# A nanobody against a cold-shock protein, swap by swap

The starting design was a nanobody that laid its CDR3 across the exposed aromatic strands of a cold-shock protein from Actinomycetota, with CDR2 touching a neighbouring loop. All structures and outcomes here came from a structure prediction model, with no experimental check.

Target: MESGVVKWFNPEKGFGFIERESGGDVFVHFSDIKADGYRTLNEGEAVQFDVVEGDRGPKATNVTRQV

Starting nanobody: QVQLVESGGGLVQAGDSLRLSCAASGRTSGRGGTGWFRQALGKEREFVAVIYLSSGRTYYTDSVKGRFTISRDNAKNTVYLQMNSLKPEDTAVYYCARFEIATNYIFTGDEFYDYWGQGTQVTVSS

Predicted complex (target, then binder):
């Protein structure tokens, strides 16, 4: 479980990037945002997430907004 | 603002090679990547390969690994797909596509690509 801030998210294409507190960016797809409302994010939102490492690079999963 | 034109498609026999070209024109940032997708008749378009224009990093779908090689010539704004040991299953319209987002993540979905070529037909007979 990590924290970060949404760097940007394109709601029409359904993806974006989160700036990790640990440094660097992590890719997020809308399907990995936990559904408690819209599966979208806004620039500057604080979020929590897990990071899965793969052959395509790190991806955020279980992404939830922090209030 | 970027235009892409594919060339090099054609009809070949199984086991043959072809080289596809994707020439870019217009203002390019030199960032992002150029990929190849293909669409066989009656099927959804699928990812084939991508090259990142600055780093030269490449990524391939499993079915073409070891047979296809993607490469770039940044001076000519051209990306190539060398297709060796072609199989009838490789028959498709091949599209080049480009994104200009600076990222280290590998984009395999067509939703990540902003610019698309017209496609070039590759037909591999048995």
């Amino acid at each position: 479980m990590e924290s970060g801030v949404v760097k940007w998210f394109n709601p029409e294409k359904g993806f974006g990037f989160i700036e990790r507190e640990s440094g660097g960016d992590v890719f997020v797809h809308f399907s990995d945002i936990k559904a408690d409302g819209y599966r979208t994010l806004n620039e500057g939102e604080a979020v929590q997430f897990d990071v899965v490492e793969g052959d395509r690079g790190p991806k955020a999963t279980n992404v939830t907004r922090q209030v | 603002q970027v235009q892409l034109v594919e060339s090099g498609g054609g009809l070949v026999q199984a086991g043959d090679s072809l080289r596809l070209s994707c020439a870019a024109s217009g203002r390019t940032s030199g960032r992002g990547g150029t990929g190849w997708f293909r669409q066989a008749l009656g099927k959804e378009r699928e990812f084939v390969a991508v090259i990142y224009l600055s780093s030269g990093r490449t990524y391939y779908t499993d079915s073409v690994k070891g047979r296809f090689t993607i490469s770039r010539d940044n001076a000519k704004n051209t990306v190539y797909l060398q297709m060796n040991s072609l199989k009838p299953e490789d028959t498709a319209v091949y599209y080049c596509a480009r994104f200009e987002i600076a990222t280290n993540y590998i984009f395999t979905g067509d939703e990540f690509y902003d610019y698309w070529g017209q496609g070039t037909q590759v037909t591999v007979s048995s």

Numbering runs sequentially along each chain and follows no antibody scheme. Binder I101, T103, Y105, F107 and F112 covered the target's aromatic patch of W8, F15, F17 and F27. Binder R57, Y59, I106 and T108 hydrogen bonded to the target loop at D55 and R56, while binder D114 formed a salt bridge with target K13. Every swap below was in the nanobody.

## The middle of CDR3 and its CDR2 flank

The first design combined T103S and I106F, and predicted binding was improved. Both positions kept their contacts: 103 against target F17, and 106 against target R56, including a backbone-to-backbone hydrogen bond. Nearby, binder N104 reached target P58 and binder Y105 gained a hydrogen bond to R56. The loop may have settled better, though neither swap could be credited alone. This became the running best.

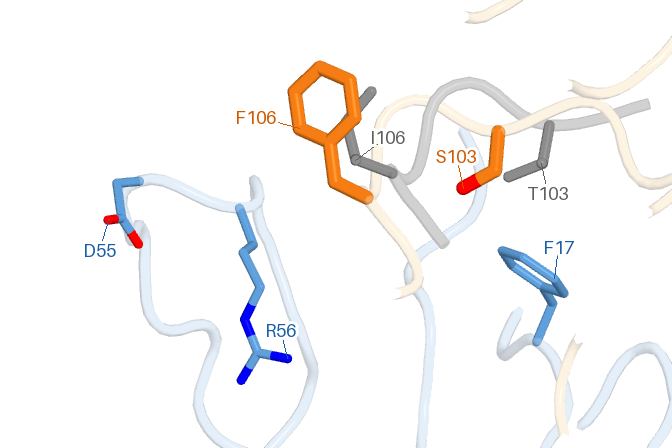
Binder swaps I106F and T103S beside target F17, D55 and R56, with old side chains gray, new ones orange and target residues blue. Each close-up shows one of several predicted models, with close polar atoms joined by dashes; the text follows the consensus of the predictions, so the two can differ.

Y59N with S103D ranked far lower. No reliable pose emerged, and both were dropped. Binder Y59 had hydrogen bonded to target D55 and lain against D55 and R56, a reach that asparagine probably lacked. Aspartate at 103 would have put a charge beside the ring of target F17. Either could have been responsible.

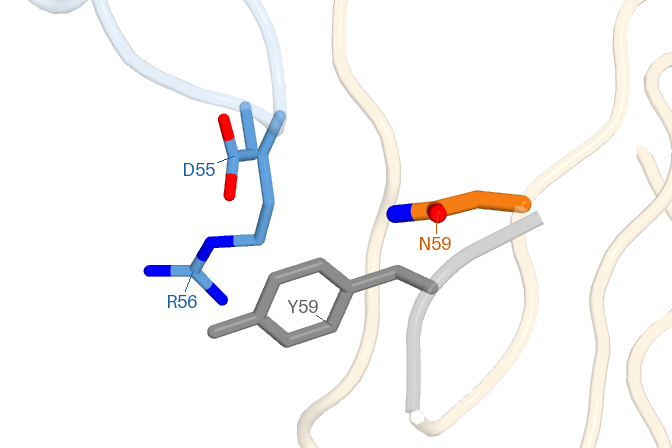
Y59N in the binder, with target D55 and R56.

With F106V, predicted affinity increased, and valine was carried forward. It kept the backbone hydrogen bond and the packing with target R56, so a large ring seemed unnecessary. Binder N104 gained a hydrogen bond to the backbone of target D25 and binder F107 reached target F15, although binder I101 lost a contact with target F17. A small branched residue may have suited the extended backbone here.

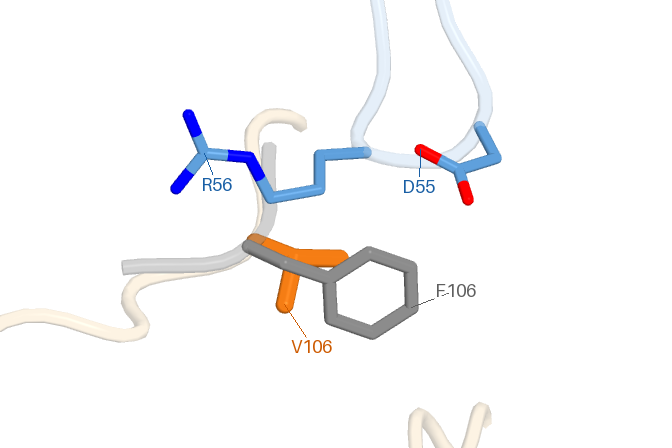
Binder F106V next to target D55 and R56.

## The aromatic patch and the R56 loop

I101F sharply reduced predicted binding and was not kept. The ring touched target W8 and F15, as isoleucine had, and added F17. However, binder N104 lost its bond to target D25, and binder F107 lost target F15. In this background, the extra bulk apparently disturbed the rest of CDR3.

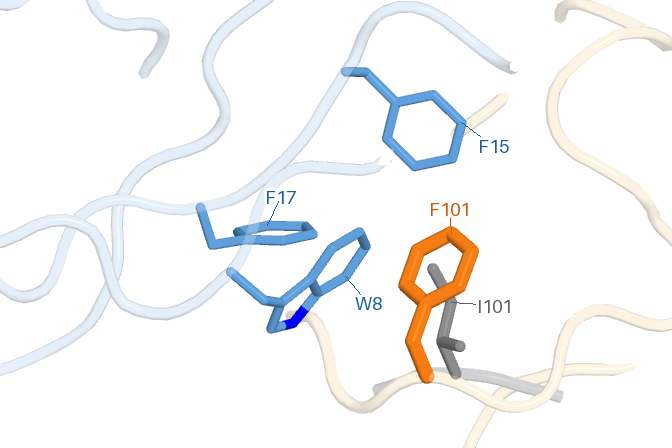
Binder I101F against target W8, F15 and F17.

The T108H design ranked far below the running best. Threonine had hydrogen bonded to target R56, whereas with histidine the model could not place the binder convincingly. The bulkier ring may have been unable to reproduce the short hydroxyl's geometry.

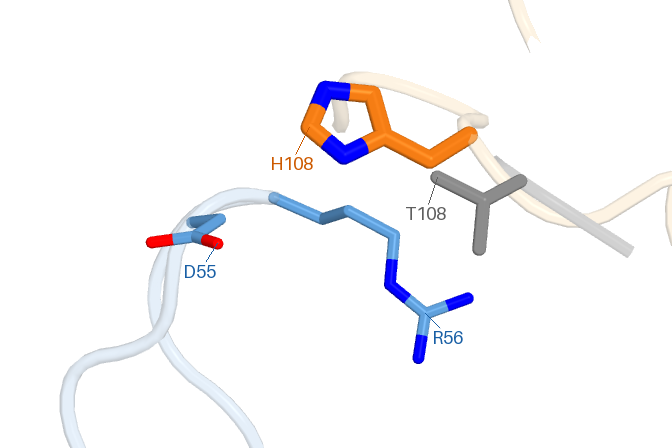
Binder T108H near target D55 and R56.

Predicted affinity also decreased steeply with Y105F. Tyrosine had rested against target F27 and the stretch from R56 to K59, hydrogen bonding to R56. Removing only its hydroxyl left the pose uncertain, suggesting that this version of the binder relied on it.

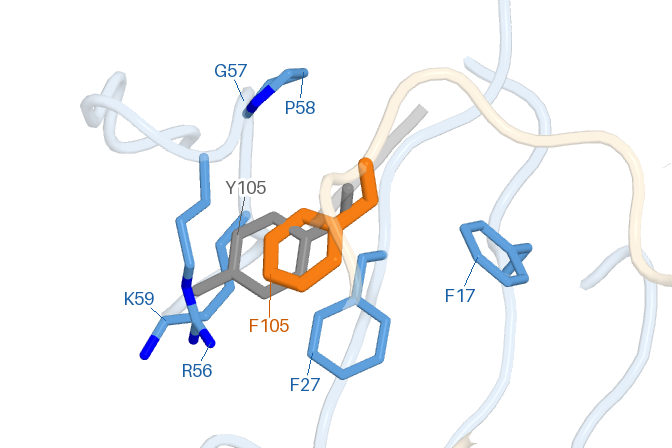
Binder Y105F among target F17, F27, R56, G57, P58 and K59.

Next came N104Q, F107L and T108Y together, and predicted binding was greatly reduced. No dependable complex was modelled. The swaps put at risk N104's bond to target D25, F107's ring contacts with target F15, F17 and F27, and T108's bond to target R56. Their separate effects could not be untangled.

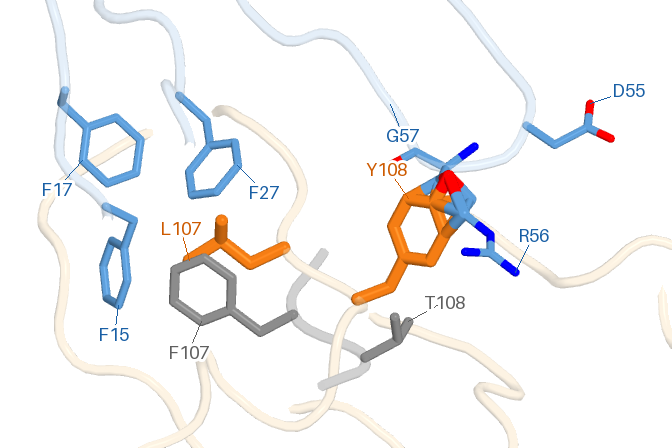
Binder F107L and T108Y, with target F15, F17, F27, D55, R56 and G57.

F112I ranked much lower too. Phenylalanine had sat against target F15 and F27, and isoleucine gave no settled pose. A branched aliphatic side chain probably covered those rings less well than a flat aromatic one.

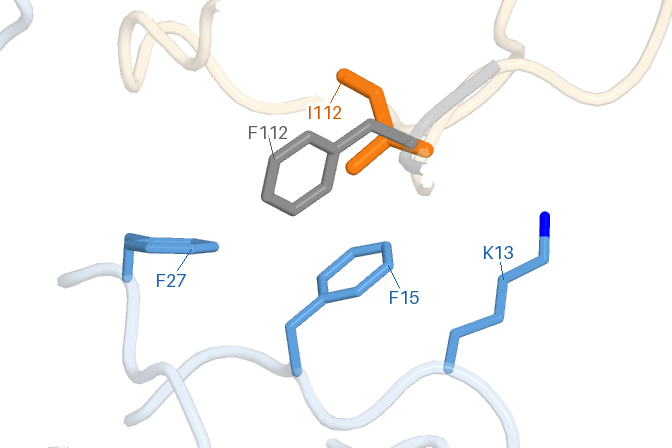
Binder F112I, overlaid on the earlier design's pose, near target K13, F15 and F27.

Pairing Y105F with F112Y caused a large decrease in predicted affinity, again without a trustworthy pose. This removed the hydroxyl facing target R56 and added one on the ring beside target F15 and F27. Y105F alone had fared similarly, so little could be learned about Y112. The F106V design remained the running best.

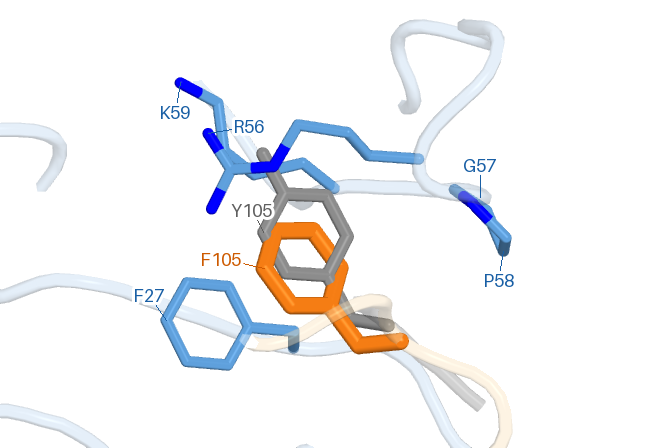
The binder's Y105F swap beside target F27, R56, G57, P58 and K59.

## Position 101 and CDR1

G33A together with I101F improved predicted binding, and both entered the running best. F101 again lay against target W8, F15 and F17, while position 33 in CDR1 had no lasting target contact before or after. Since I101F alone had ranked far lower, the alanine made the difference in this pairing. The contacts did not show why. Perhaps replacing a flexible glycine helped support CDR3 around the larger ring, but G33A was never tried alone.

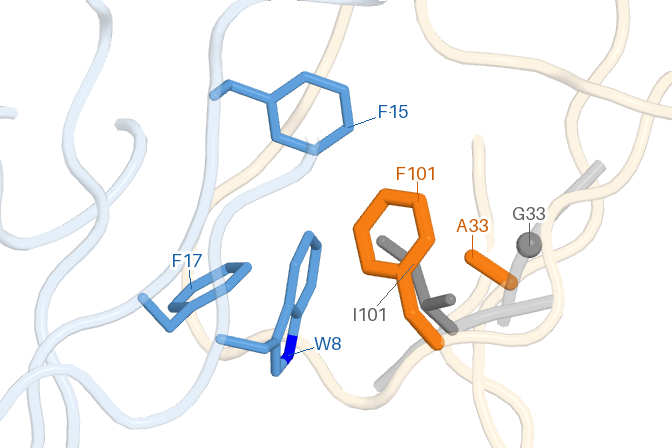
Binder I101F and G33A, with target W8, F15 and F17.

F101Y left predicted binding essentially unchanged. Tyrosine met the same target residues, W8, F15 and F17, and binder E111 gained a backbone hydrogen bond to target K13. The hydroxyl seemed tolerated without offering an advantage, so phenylalanine stayed.

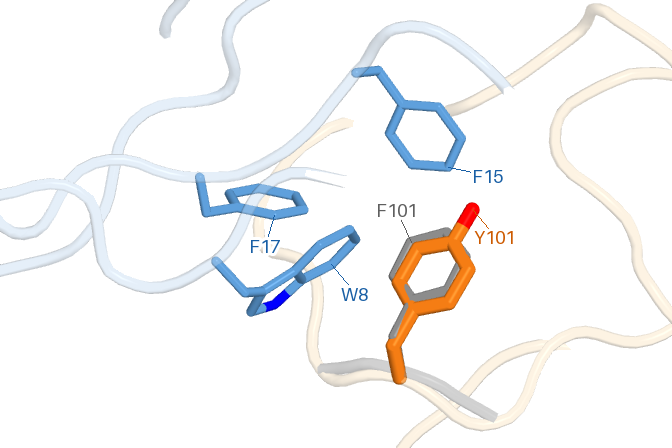
Binder F101Y against target W8, F15 and F17.

## The CDR3 rings and CDR2

Y105D ranked far lower, and its pose was unresolved. Aspartate might in principle have paired with target R56, but it gave up the ring that covered target F27, G57 and P58. That surface appeared to need broad packing more than a charge.

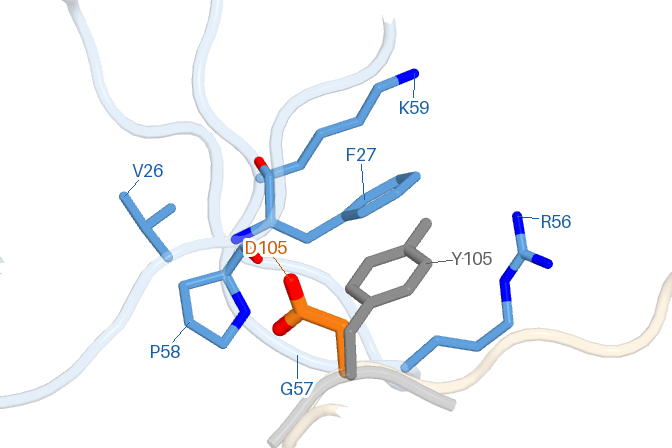
Binder Y105D, overlaid on the earlier design's pose, with target V26, F27, R56, G57, P58 and K59.

For R57K with N104Q, predicted affinity decreased substantially, and neither was kept. Binder R57 had hydrogen bonded to the backbone of target D55, whereas lysine made no persistent contact, and binder Y59 lost its hold on D55 as well. Q104 gave up the bond to target D25 and only grazed target R56, G57 and P58. Both swaps preserved the general chemistry, so side-chain length and shape probably mattered, though the blame could not be divided.

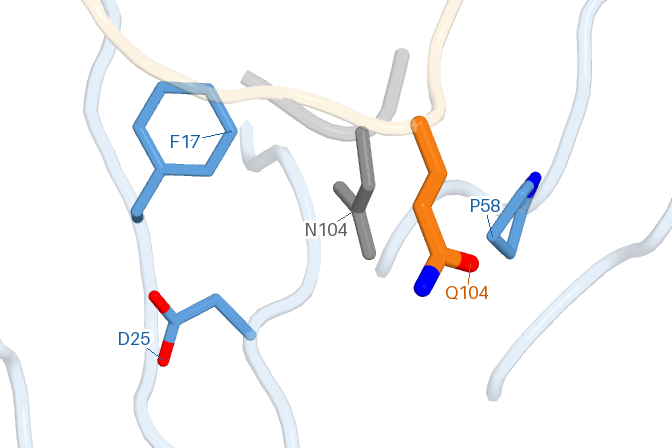
Binder N104Q near target F17, D25 and P58.

The design carrying Y52F, Y105F and F112Y ranked higher and became the running best. F105 kept its packing with target F27, R56, G57 and P58 but lost the hydrogen bond to R56. Y112 still covered target F15 and F27. Position 52 in CDR2 stayed out of regular contact, while nearby binder R57 gained a hydrogen bond to the backbone of target R56.

The same pair at 105 and 112 had ranked far lower earlier, without A33, F52 and F101. The hydroxyl at 105 thus seemed dispensable in the right surroundings, possibly helped by the new CDR2 bond, but no single swap could claim the gain.

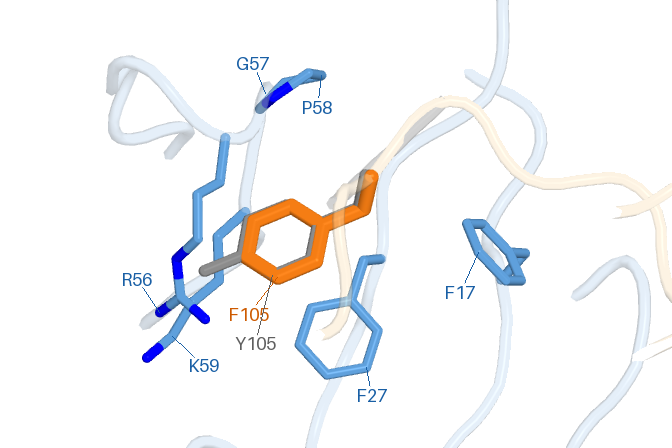
Binder Y105F with target F17, F27, R56, G57, P58 and K59.

Predicted binding was heavily reduced by F101K plus F105L, which were discarded. The model found no convincing arrangement. Lysine replaced the ring on target W8, F15 and F17 with a flexible, charged chain, and leucine offered less flat surface to target F27 and P58. Either loss could have mattered.

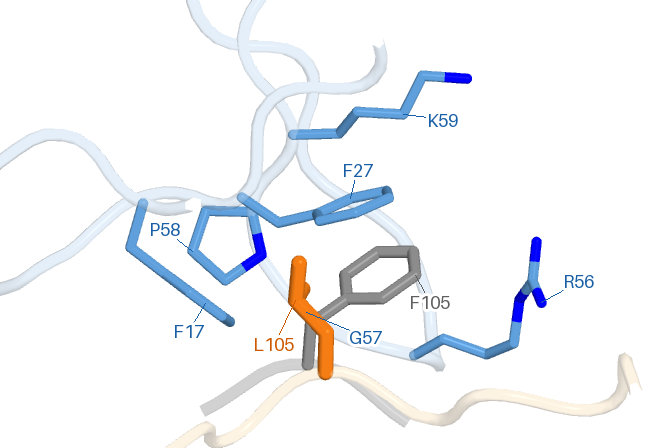
Binder F105L, overlaid on the earlier design's pose, among target F17, F27, R56, G57, P58 and K59.

F101I with Y112F ranked far below the running best, and the pose became uncertain. These swaps shrank the side chain on target W8, F15 and F17 and removed the hydroxyl from the ring beside target F15 and F27. Both restored starting residues that had served in earlier designs, suggesting that their suitability depended on the rest of the binder.

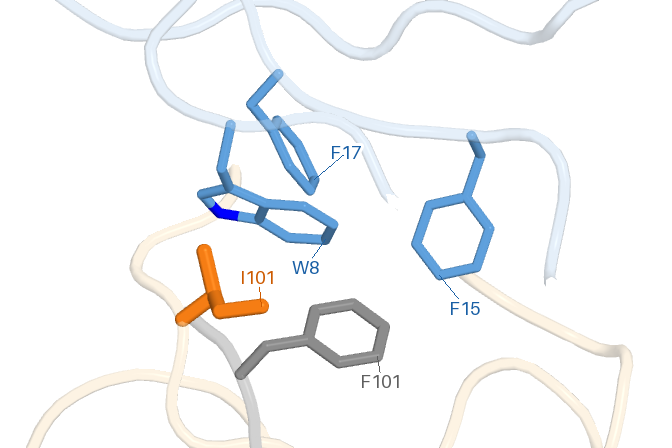
Binder F101I beside target W8, F15 and F17.

## What this target wants

The best design overall was the one that added Y52F, Y105F and F112Y, on top of G33A, I101F, T103S and I106V. It ranked far higher than the start and had a confidently predicted interface.

Final nanobody: QVQLVESGGGLVQAGDSLRLSCAASGRTSGRGATGWFRQALGKEREFVAVIFLSSGRTYYTDSVKGRFTISRDNAKNTVYLQMNSLKPEDTAVYYCARFEFASNFVFTGDEYYDYWGQGTQVTVSS

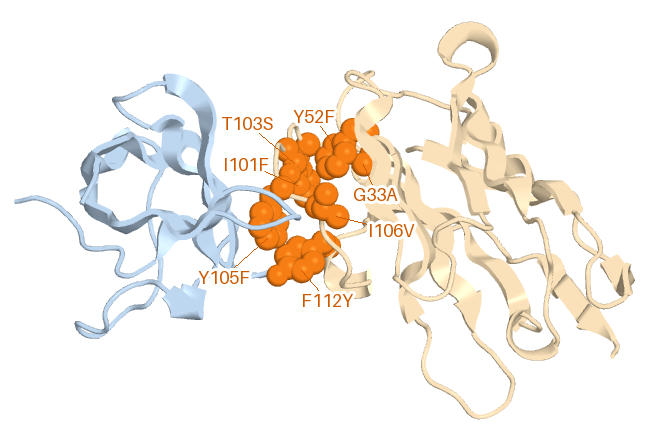
The whole final complex, with the target pale blue, the binder pale orange and side chains that differ from the start as orange spheres.

The predictions favored aromatic cover for the target's aromatic face. That meant phenylalanine or tyrosine at binder 101 over target W8, F15 and F17, provided A33 came with it, and rings at 105 and 112 around target F27. Binder F107 lay between them on F15, F17 and F27, with a small serine at 103 beside F17.

Around that core, the favored designs kept specific polar contacts. Binder R57 and Y59 held target D55 and R56, while compact V106 and T108 bonded to R56 through backbone and side chain respectively. Binder N104 reached the backbone of target D25, and binder D114 paired with target K13, although 114 was never varied.

The predictions argued against charged or aliphatic replacements for the rings, bulk at 108, and changing the length or shape of the polar anchors, though several of these were tried only in combination. They also argued against judging a swap out of context: I101F and Y105F each ranked far lower alone, yet both belonged to the best design, where they had arrived alongside changes at positions with no steady target contact.